Biochemist: The target is an ECF-type RNA polymerase sigma factor from Cytophagales, possibly just one domain: MKSKEKEFLDLIAKHQKIIHKVCHLYTDNQDDHEDLFQEILLQLWQGYPRFKGDAKVTTWMYRVSLYTAISSIKKKHKRKEEAIYIQEQEQIEKTDPYEFENLRAAIDTLSETDKALVMLYLEEKSYKETADIMGMTESNVGVKLNRIKKKLKEILIAQ

The starting design is a 63-residue minibinder: MSEEEKEFEDQLGRPALVITEEQAKTYWRAKGGEGEPTPEEIERAKESFRQLILKILEEEKKQ

A model of the two together, with the target as the first chain:
Amino acid sequence: MKSKEKEFLDLIAKHQKIIHKVCHLYTDNQDDHEDLFQEILLQLWQGYPRFKGDAKVTTWMYRVSLYTAISSIKKKHKRKEEAIYIQEQEQIEKTDPYEFENLRAAIDTLSETDKALVMLYLEEKSYKETADIMGMTESNVGVKLNRIKKKLKEILIAQ
Amino acid sequence: MSEEEKEFEDQLGRPALVITEEQAKTYWRAKGGEGEPTPEEIERAKESFRQLILKILEEEKKQ
């Protein structure tokens, strides 16, 4: 009982930066960061007894953290895809390339899944490891990252 | 307790750290709970999970 809790605490102490990076990617204020951090910890704790070491522990932590973050956002935006006339207005204003002055602002325009791919690329994860984390093929990772890099380059150069 | 640890805990909103009933049930079941927890078990689970989070955050400050 206590040995399992101690193992978990030691794991988090060693790798908690993974959790904070995911929180920082998907939240824009301290309160939301803390809420997401708390939820990720819960999901890691729930899954820890079932983690059999069939992947690197850091791969598993990324997988749980990203899935939790993306799922949380999708729940908050259940009706977003249906706000066409609002999205059209925002889309017109958001497509002005002059308003994206840095890499972070450009990344924020990406879908939640594409944000994760960019983060893992910047963390220097291989395409194979990224595929394992995201539950997609290496070929898919490569195609998506190439499209994302072109999109980000266009946004940043137009400045 | 250092002043920095006290300020860190105050910034995190103790005892106002919000643990939802859904989160408490998840935590309780992860520790072996079966069926539907009683209200008393839910409140204990909230406190236990709160303490786990506080331990993690305290360890973070020591680094």

Where do they meet?

Structural biologist: The binder's second and third helices lie against a helical surface of the target, with hydrophobic Phe8, Leu9, Ile12, Phe37, Leu41, Leu42 and Trp45 among polar residues such as Glu5, Gln16, Gln38, Glu39 and Gln46. All structures and binding effects here are computed, not measured, and may be mistaken.

Biochemist: Evaluate binder glutamate 60 to alanine: better, worse or equivalent?

Structural biologist: Predicted to be far worse. Glu60, in helix 3, rests against the target's Gln16 and His20 and hydrogen-bonds to the histidine. Alanine is probably too short to cover that patch, and no reliable complex emerges.

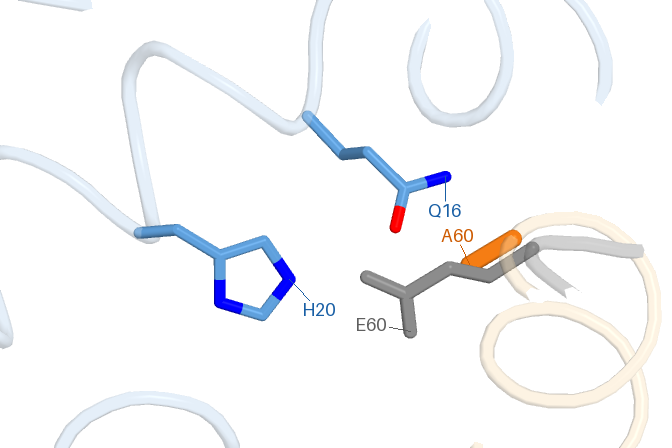
Glutamate 60 to alanine near target Gln16 and His20, with the old side chain gray, the new orange and target residues blue. Only one of the repeated predictions is pictured each time, with dashes for its possible hydrogen bonds; some don't hold up in repeat predictions, and the text doesn't count them.

Biochemist: Verdict on glutamate 60 to proline?

Structural biologist: Detrimental, as modelled, again without a dependable pose. Proline has little reach toward the target's Gln16 and may distort the helix.

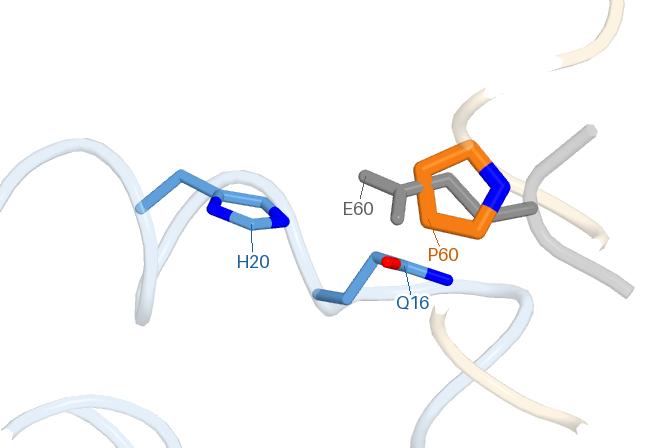
Glutamate 60 to proline, with target Gln16 and His20.

Biochemist: Would alanine 30 to glutamine bind better or worse than the incumbent, still our starting design?

Structural biologist: Much worse, by prediction. Ala30 in helix 2 nestles against the target's Gln46. The variant's placement is uncertain, but a larger side chain may not fit there.

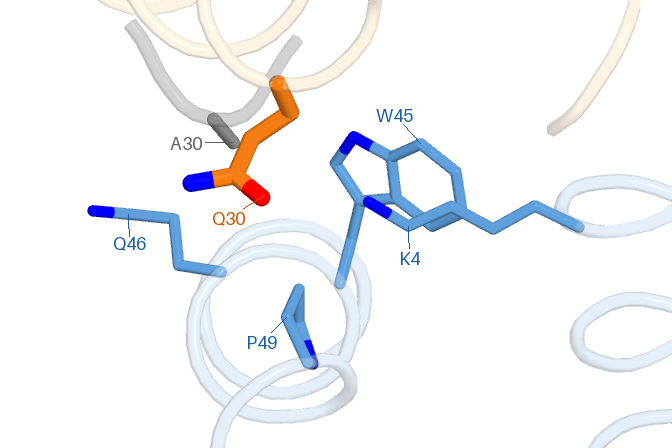
Alanine 30 to glutamine, with target Trp45 and Gln46.

Biochemist: Can I order leucine 57 to tyrosine without worrying about losing binding?

Structural biologist: Binding is expected to improve, so this becomes the incumbent. Leu57 in helix 3 only grazes the target's Phe37, whereas tyrosine packs against it. The aromatic pairing plausibly outweighs the contacts lost between binder Ile19 and Gln23 and target Gln38, and between binder Thr26 and target Gln46.

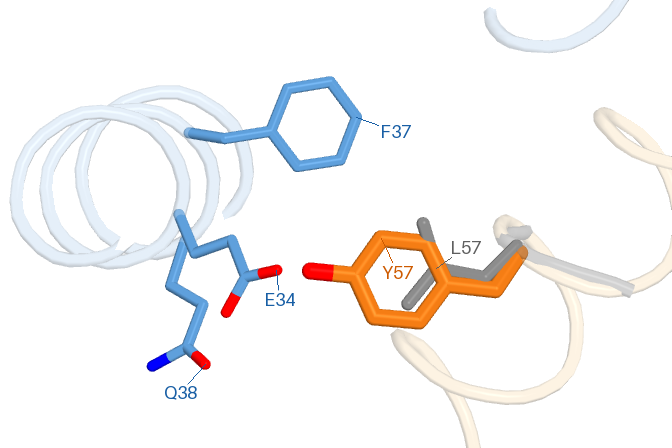
Leucine 57 to tyrosine, with target Phe37 and Gln38.

Biochemist: Is lysine 31 to glutamate plus isoleucine 56 to valine worth synthesizing for tighter binding?

Structural biologist: Likely so: predicted binding improves, and both carry forward. In helix 2, Lys31 hardly reaches the target's Trp45; glutamate packs against it, hydrogen-bonds to it and forms a salt bridge with target Lys4. Val56 in helix 3 keeps isoleucine's contacts with target Ile12, Phe37 and Leu41 but loses Leu9. Neither swap can be credited alone.

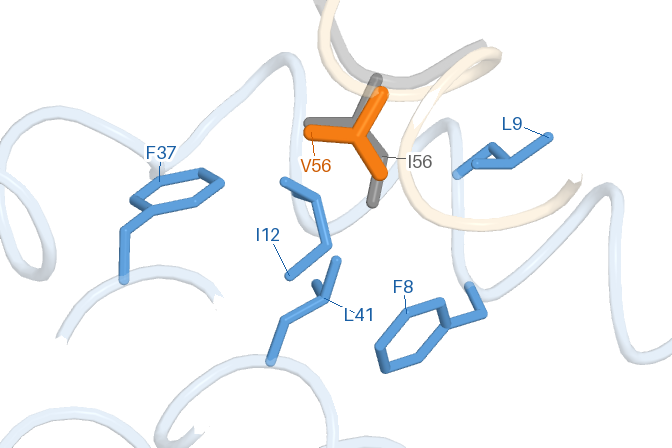
Isoleucine 56 to valine, with target Leu9, Ile12, Phe37 and Leu41.

Biochemist: I only have budget for improvements. Does leucine 52 to phenylalanine with isoleucine 53 to valine qualify?

Structural biologist: It doesn't; computed binding falls sharply. In helix 3, Phe52 retains the target's Glu5, Phe8 and Trp45 but trades Leu9 for Leu41. Val53, like isoleucine, touches target Gln38 and Leu41. Binder Val56 loses target Ile12, so the ring may disturb the packing, though either swap could be responsible.

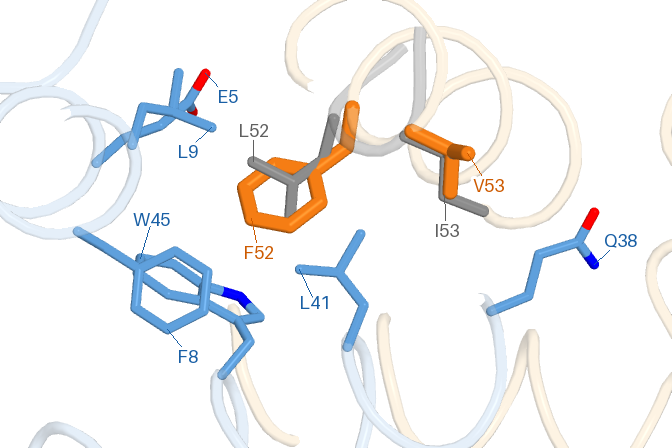
Leucine 52 to phenylalanine and isoleucine 53 to valine, with target Phe8, Leu9, Gln38, Leu41 and Trp45.

Biochemist: How do you rate valine 56 to alanine with tyrosine 57 to leucine?

Structural biologist: A worse binder, in the model. Ala56 keeps the target's Leu41 but loses Ile12 and Phe37, while Leu57 still meets Phe37. Binder Gln23 and Phe49 gain contacts with target Gln38, apparently too little to offset shrinking both side chains.

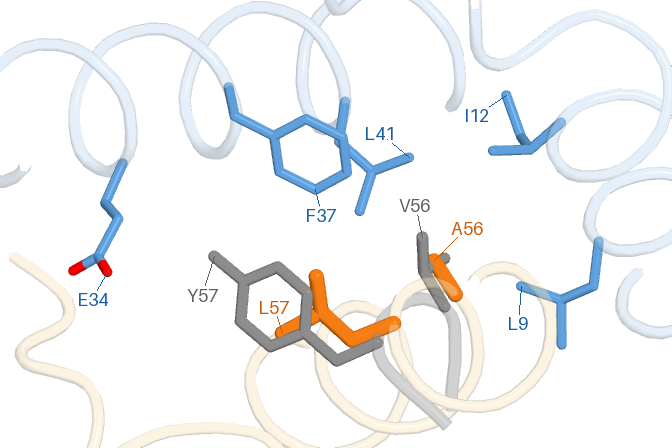
Valine 56 to alanine and tyrosine 57 to leucine, with target Ile12, Phe37 and Leu41.

Biochemist: Your verdict on glutamate 60 to isoleucine?

Structural biologist: Predicted to be beneficial, making it the new incumbent. Isoleucine gives up the hydrogen bond to the target's His20 but still lies against Gln16. Binder Val56 and Glu59 pick up target Leu9 as binder Leu52 releases it. I infer that nonpolar bulk serves better here than that bond.

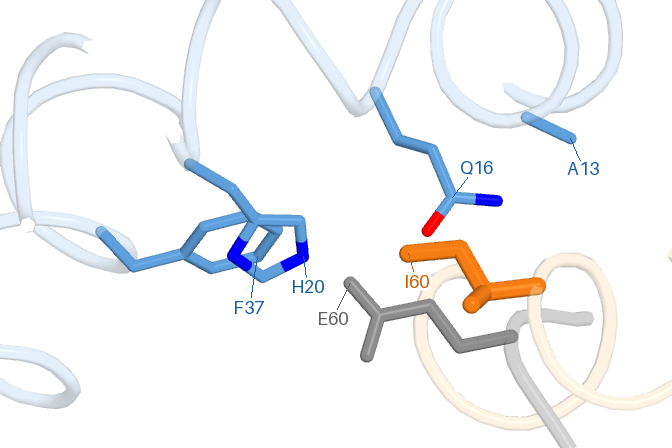
Glutamate 60 to isoleucine, with target Gln16 and His20.

Biochemist: Would glutamine 23 to alanine bind better or worse than that?

Structural biologist: Far worse, computationally. Gln23 in helix 2 hydrogen-bonds to the target's Glu39 and leans on Leu42. Alanine loses the bond and merely brushes Leu42, which probably explains the drop.

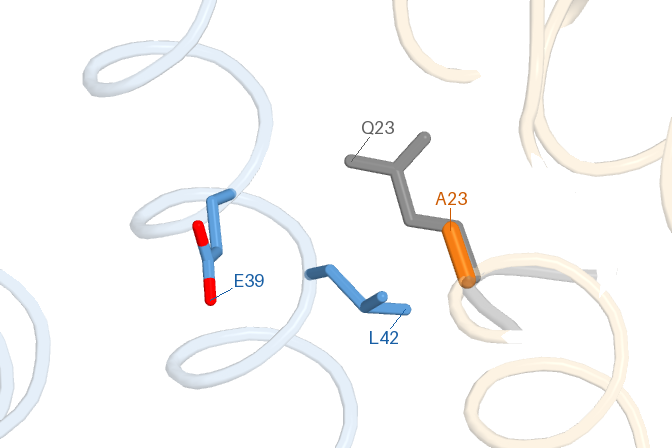
Glutamine 23 to alanine, with target Glu39 and Leu42.

Biochemist: Can I safely order glutamate 31 to arginine?

Structural biologist: No, expect a large loss of binding. Arginine packs on the target's Trp45 and Met1 but cannot accept the indole's hydrogen bond as glutamate can, a likely cause. Binder Tyr57 also loses a hydrogen bond it has by now formed with target Gln38, although binder Val18's backbone gains one.

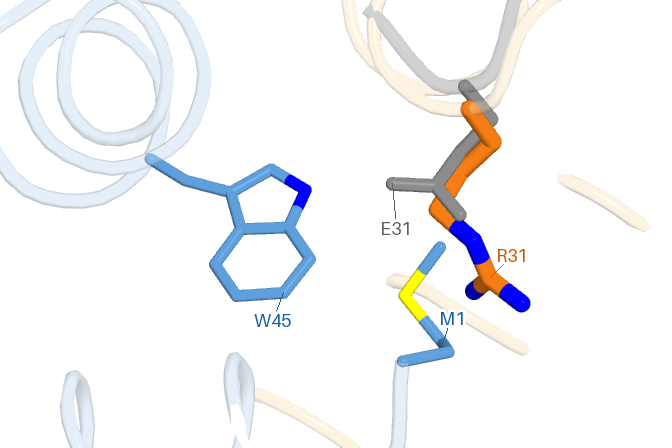
Glutamate 31 to arginine, with target Met1 and Trp45.

Biochemist: Is tyrosine 27 to leucine worth making?

Structural biologist: No, its predicted binding is much weaker. Tyr27 in helix 2 spans the target's Leu42 and Trp45; leucine reaches only Trp45. Binder Glu31 loses its bond to Trp45, and binder Tyr57 loses target Phe37 and Gln38, suggesting that the ring helps seat both helices.

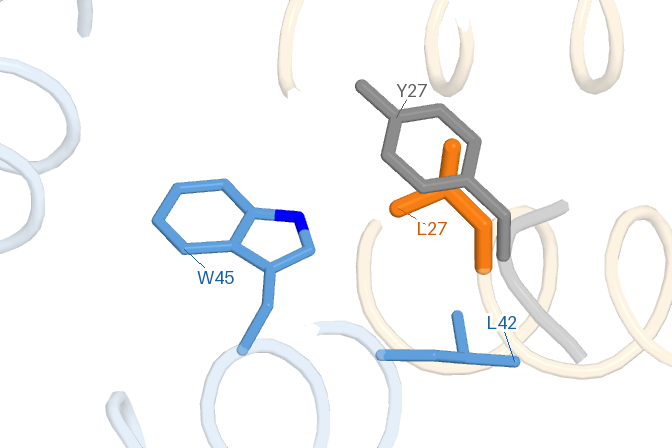
Tyrosine 27 to leucine, with target Leu42 and Trp45.

Biochemist: Does isoleucine 60 to threonine earn a place in my budget?

Structural biologist: No, modelled binding drops steeply. Threonine still touches the target's Gln16, while binder Tyr57 loses its bond to target Gln38. The contacts explain this only partly; threonine may offer too little nonpolar surface.

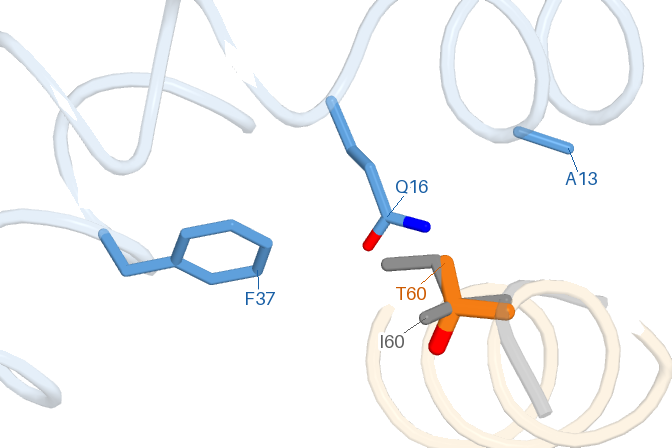
Isoleucine 60 to threonine, with target Ala13, Gln16 and Phe37.

Biochemist: Evaluate leucine 17 to isoleucine together with alanine 30 to isoleucine.

Structural biologist: A far worse binder, by prediction. Loop residue 17 only skims the target's Gln38 either way. Ile30 adds target Trp45 to its Gln46 contact, and binder Val18's backbone bonds to Gln38, but binder Leu52 loses target Phe8 and binder Tyr57 its Gln38 bond. Crowding at 30 would fit the glutamine result, though this pair cannot establish it.

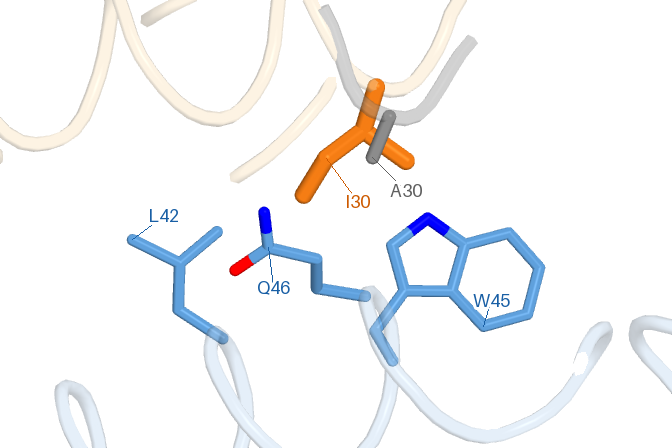
Alanine 30 to isoleucine, with target Leu42, Trp45 and Gln46.

Biochemist: And the verdict on leucine 52 to aspartate?

Structural biologist: Strongly detrimental in the prediction, with no trustworthy pose. Leu52 sits against the target's Phe8 and Trp45, where burying a carboxylate is presumably costly.

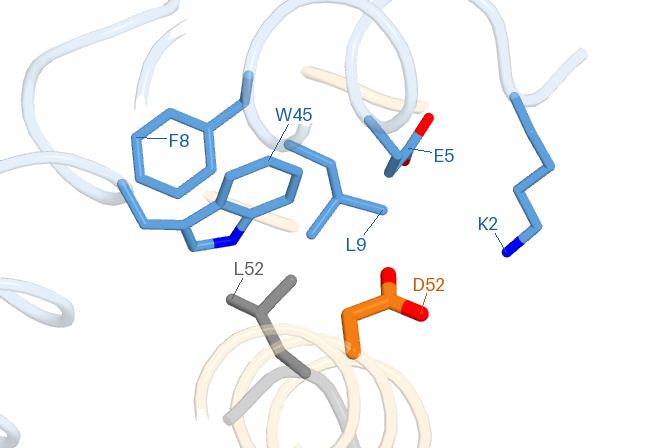
Leucine 52 to aspartate, with target Phe8 and Trp45.

Biochemist: Would lysine 55 to phenylalanine plus tyrosine 57 to valine bind better or worse than the incumbent?

Structural biologist: Much worse, as computed, and the candidate finds no convincing position. Lys55 in helix 3 forms a salt bridge with the target's Glu5 and lies along Leu9; Tyr57 engages target Phe37 and Gln38. The swaps remove both the charge and the hydroxyl, so I can't apportion the loss.

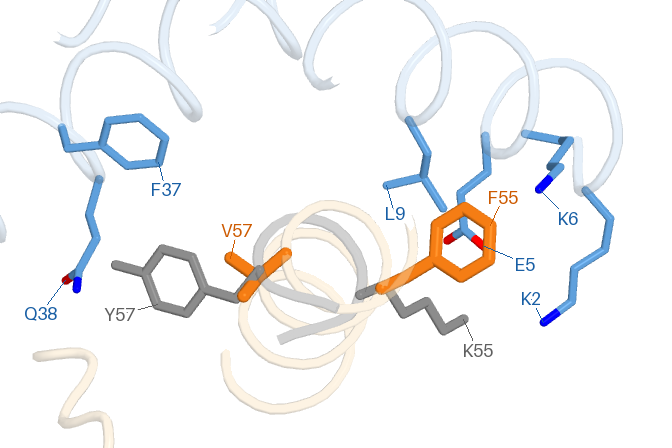
Lysine 55 to phenylalanine and tyrosine 57 to valine, laid onto the earlier design's pose, with target Glu5, Leu9, Phe37 and Gln38.

Biochemist: Can I order methionine 1 to tyrosine with glutamine 23 to phenylalanine without risking binding?

Structural biologist: No, predicted binding plunges and the pose is unresolved. Binder Met1, in a terminal loop, has no consistent target contact. Phe23 cannot supply glutamine's hydrogen bond to the target's Glu39, making it the likelier cause, though unproven.

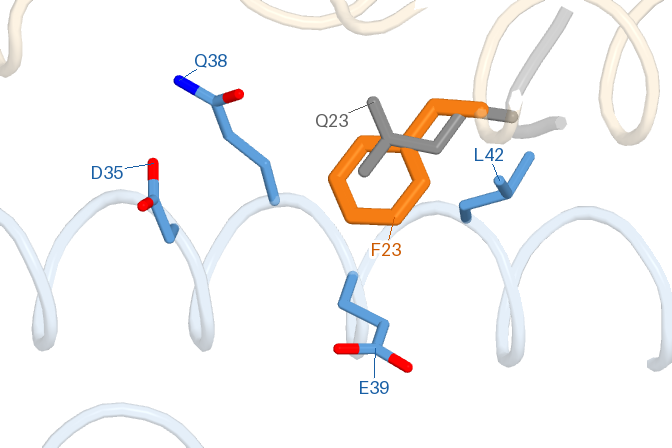
Glutamine 23 to phenylalanine, with target Glu39 and Leu42.

Biochemist: Is valine 56 to glutamate worth synthesizing?

Structural biologist: No, it is expected to bind far worse, and no credible complex forms. Val56 fits among the target's Leu9, Ile12 and Leu41, a greasy patch that probably rejects a charge.

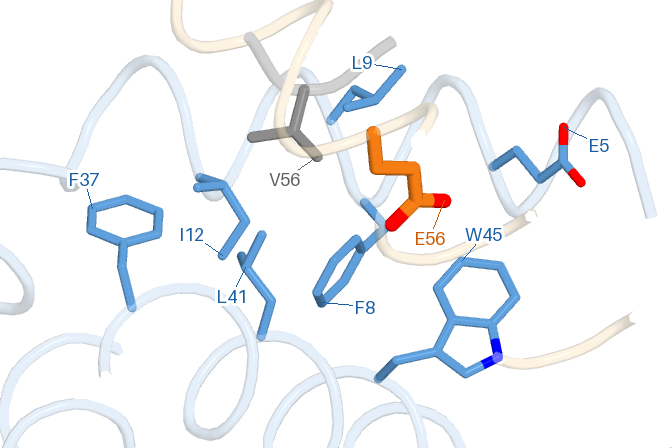
Valine 56 to glutamate, with target Leu9, Ile12 and Leu41.

Biochemist: Which design comes out best overall?

Structural biologist: The one carrying Glu31, Val56, Tyr57 and Ile60. It is predicted to bind far better than the start, with a confidently modelled interface: MSEEEKEFEDQLGRPALVITEEQAKTYWRAEGGEGEPTPEEIERAKESFRQLILKVYEEIKKQ

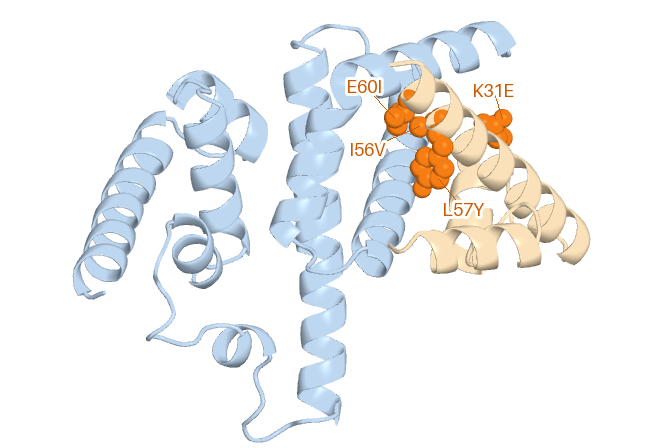
The final complex, target pale blue and binder pale orange, with side chains changed from the start as orange spheres.

Biochemist: So what does this target want from a binder?

Structural biologist: On helix 3, the predictions favor aliphatic side chains: Leu52 against the target's Phe8 and Trp45, Val56 among its Leu9, Ile12 and Leu41, and Ile60 at its Gln16. They also favor aromatic Tyr57 at target Phe37 and Gln38. Lys55 pairs with target Glu5, though its contribution is not isolated.

On helix 2, they favor Gln23 donating a hydrogen bond to the target's Glu39, Tyr27 spanning its Leu42 and Trp45, a small Ala30 beside its Gln46, and an acceptor such as Glu31 for Trp45.

They argue against acidic residues at binder positions 52 and 56, bulk at 30, arginine at 31, trimming 23 or 27, and short side chains or proline at 60.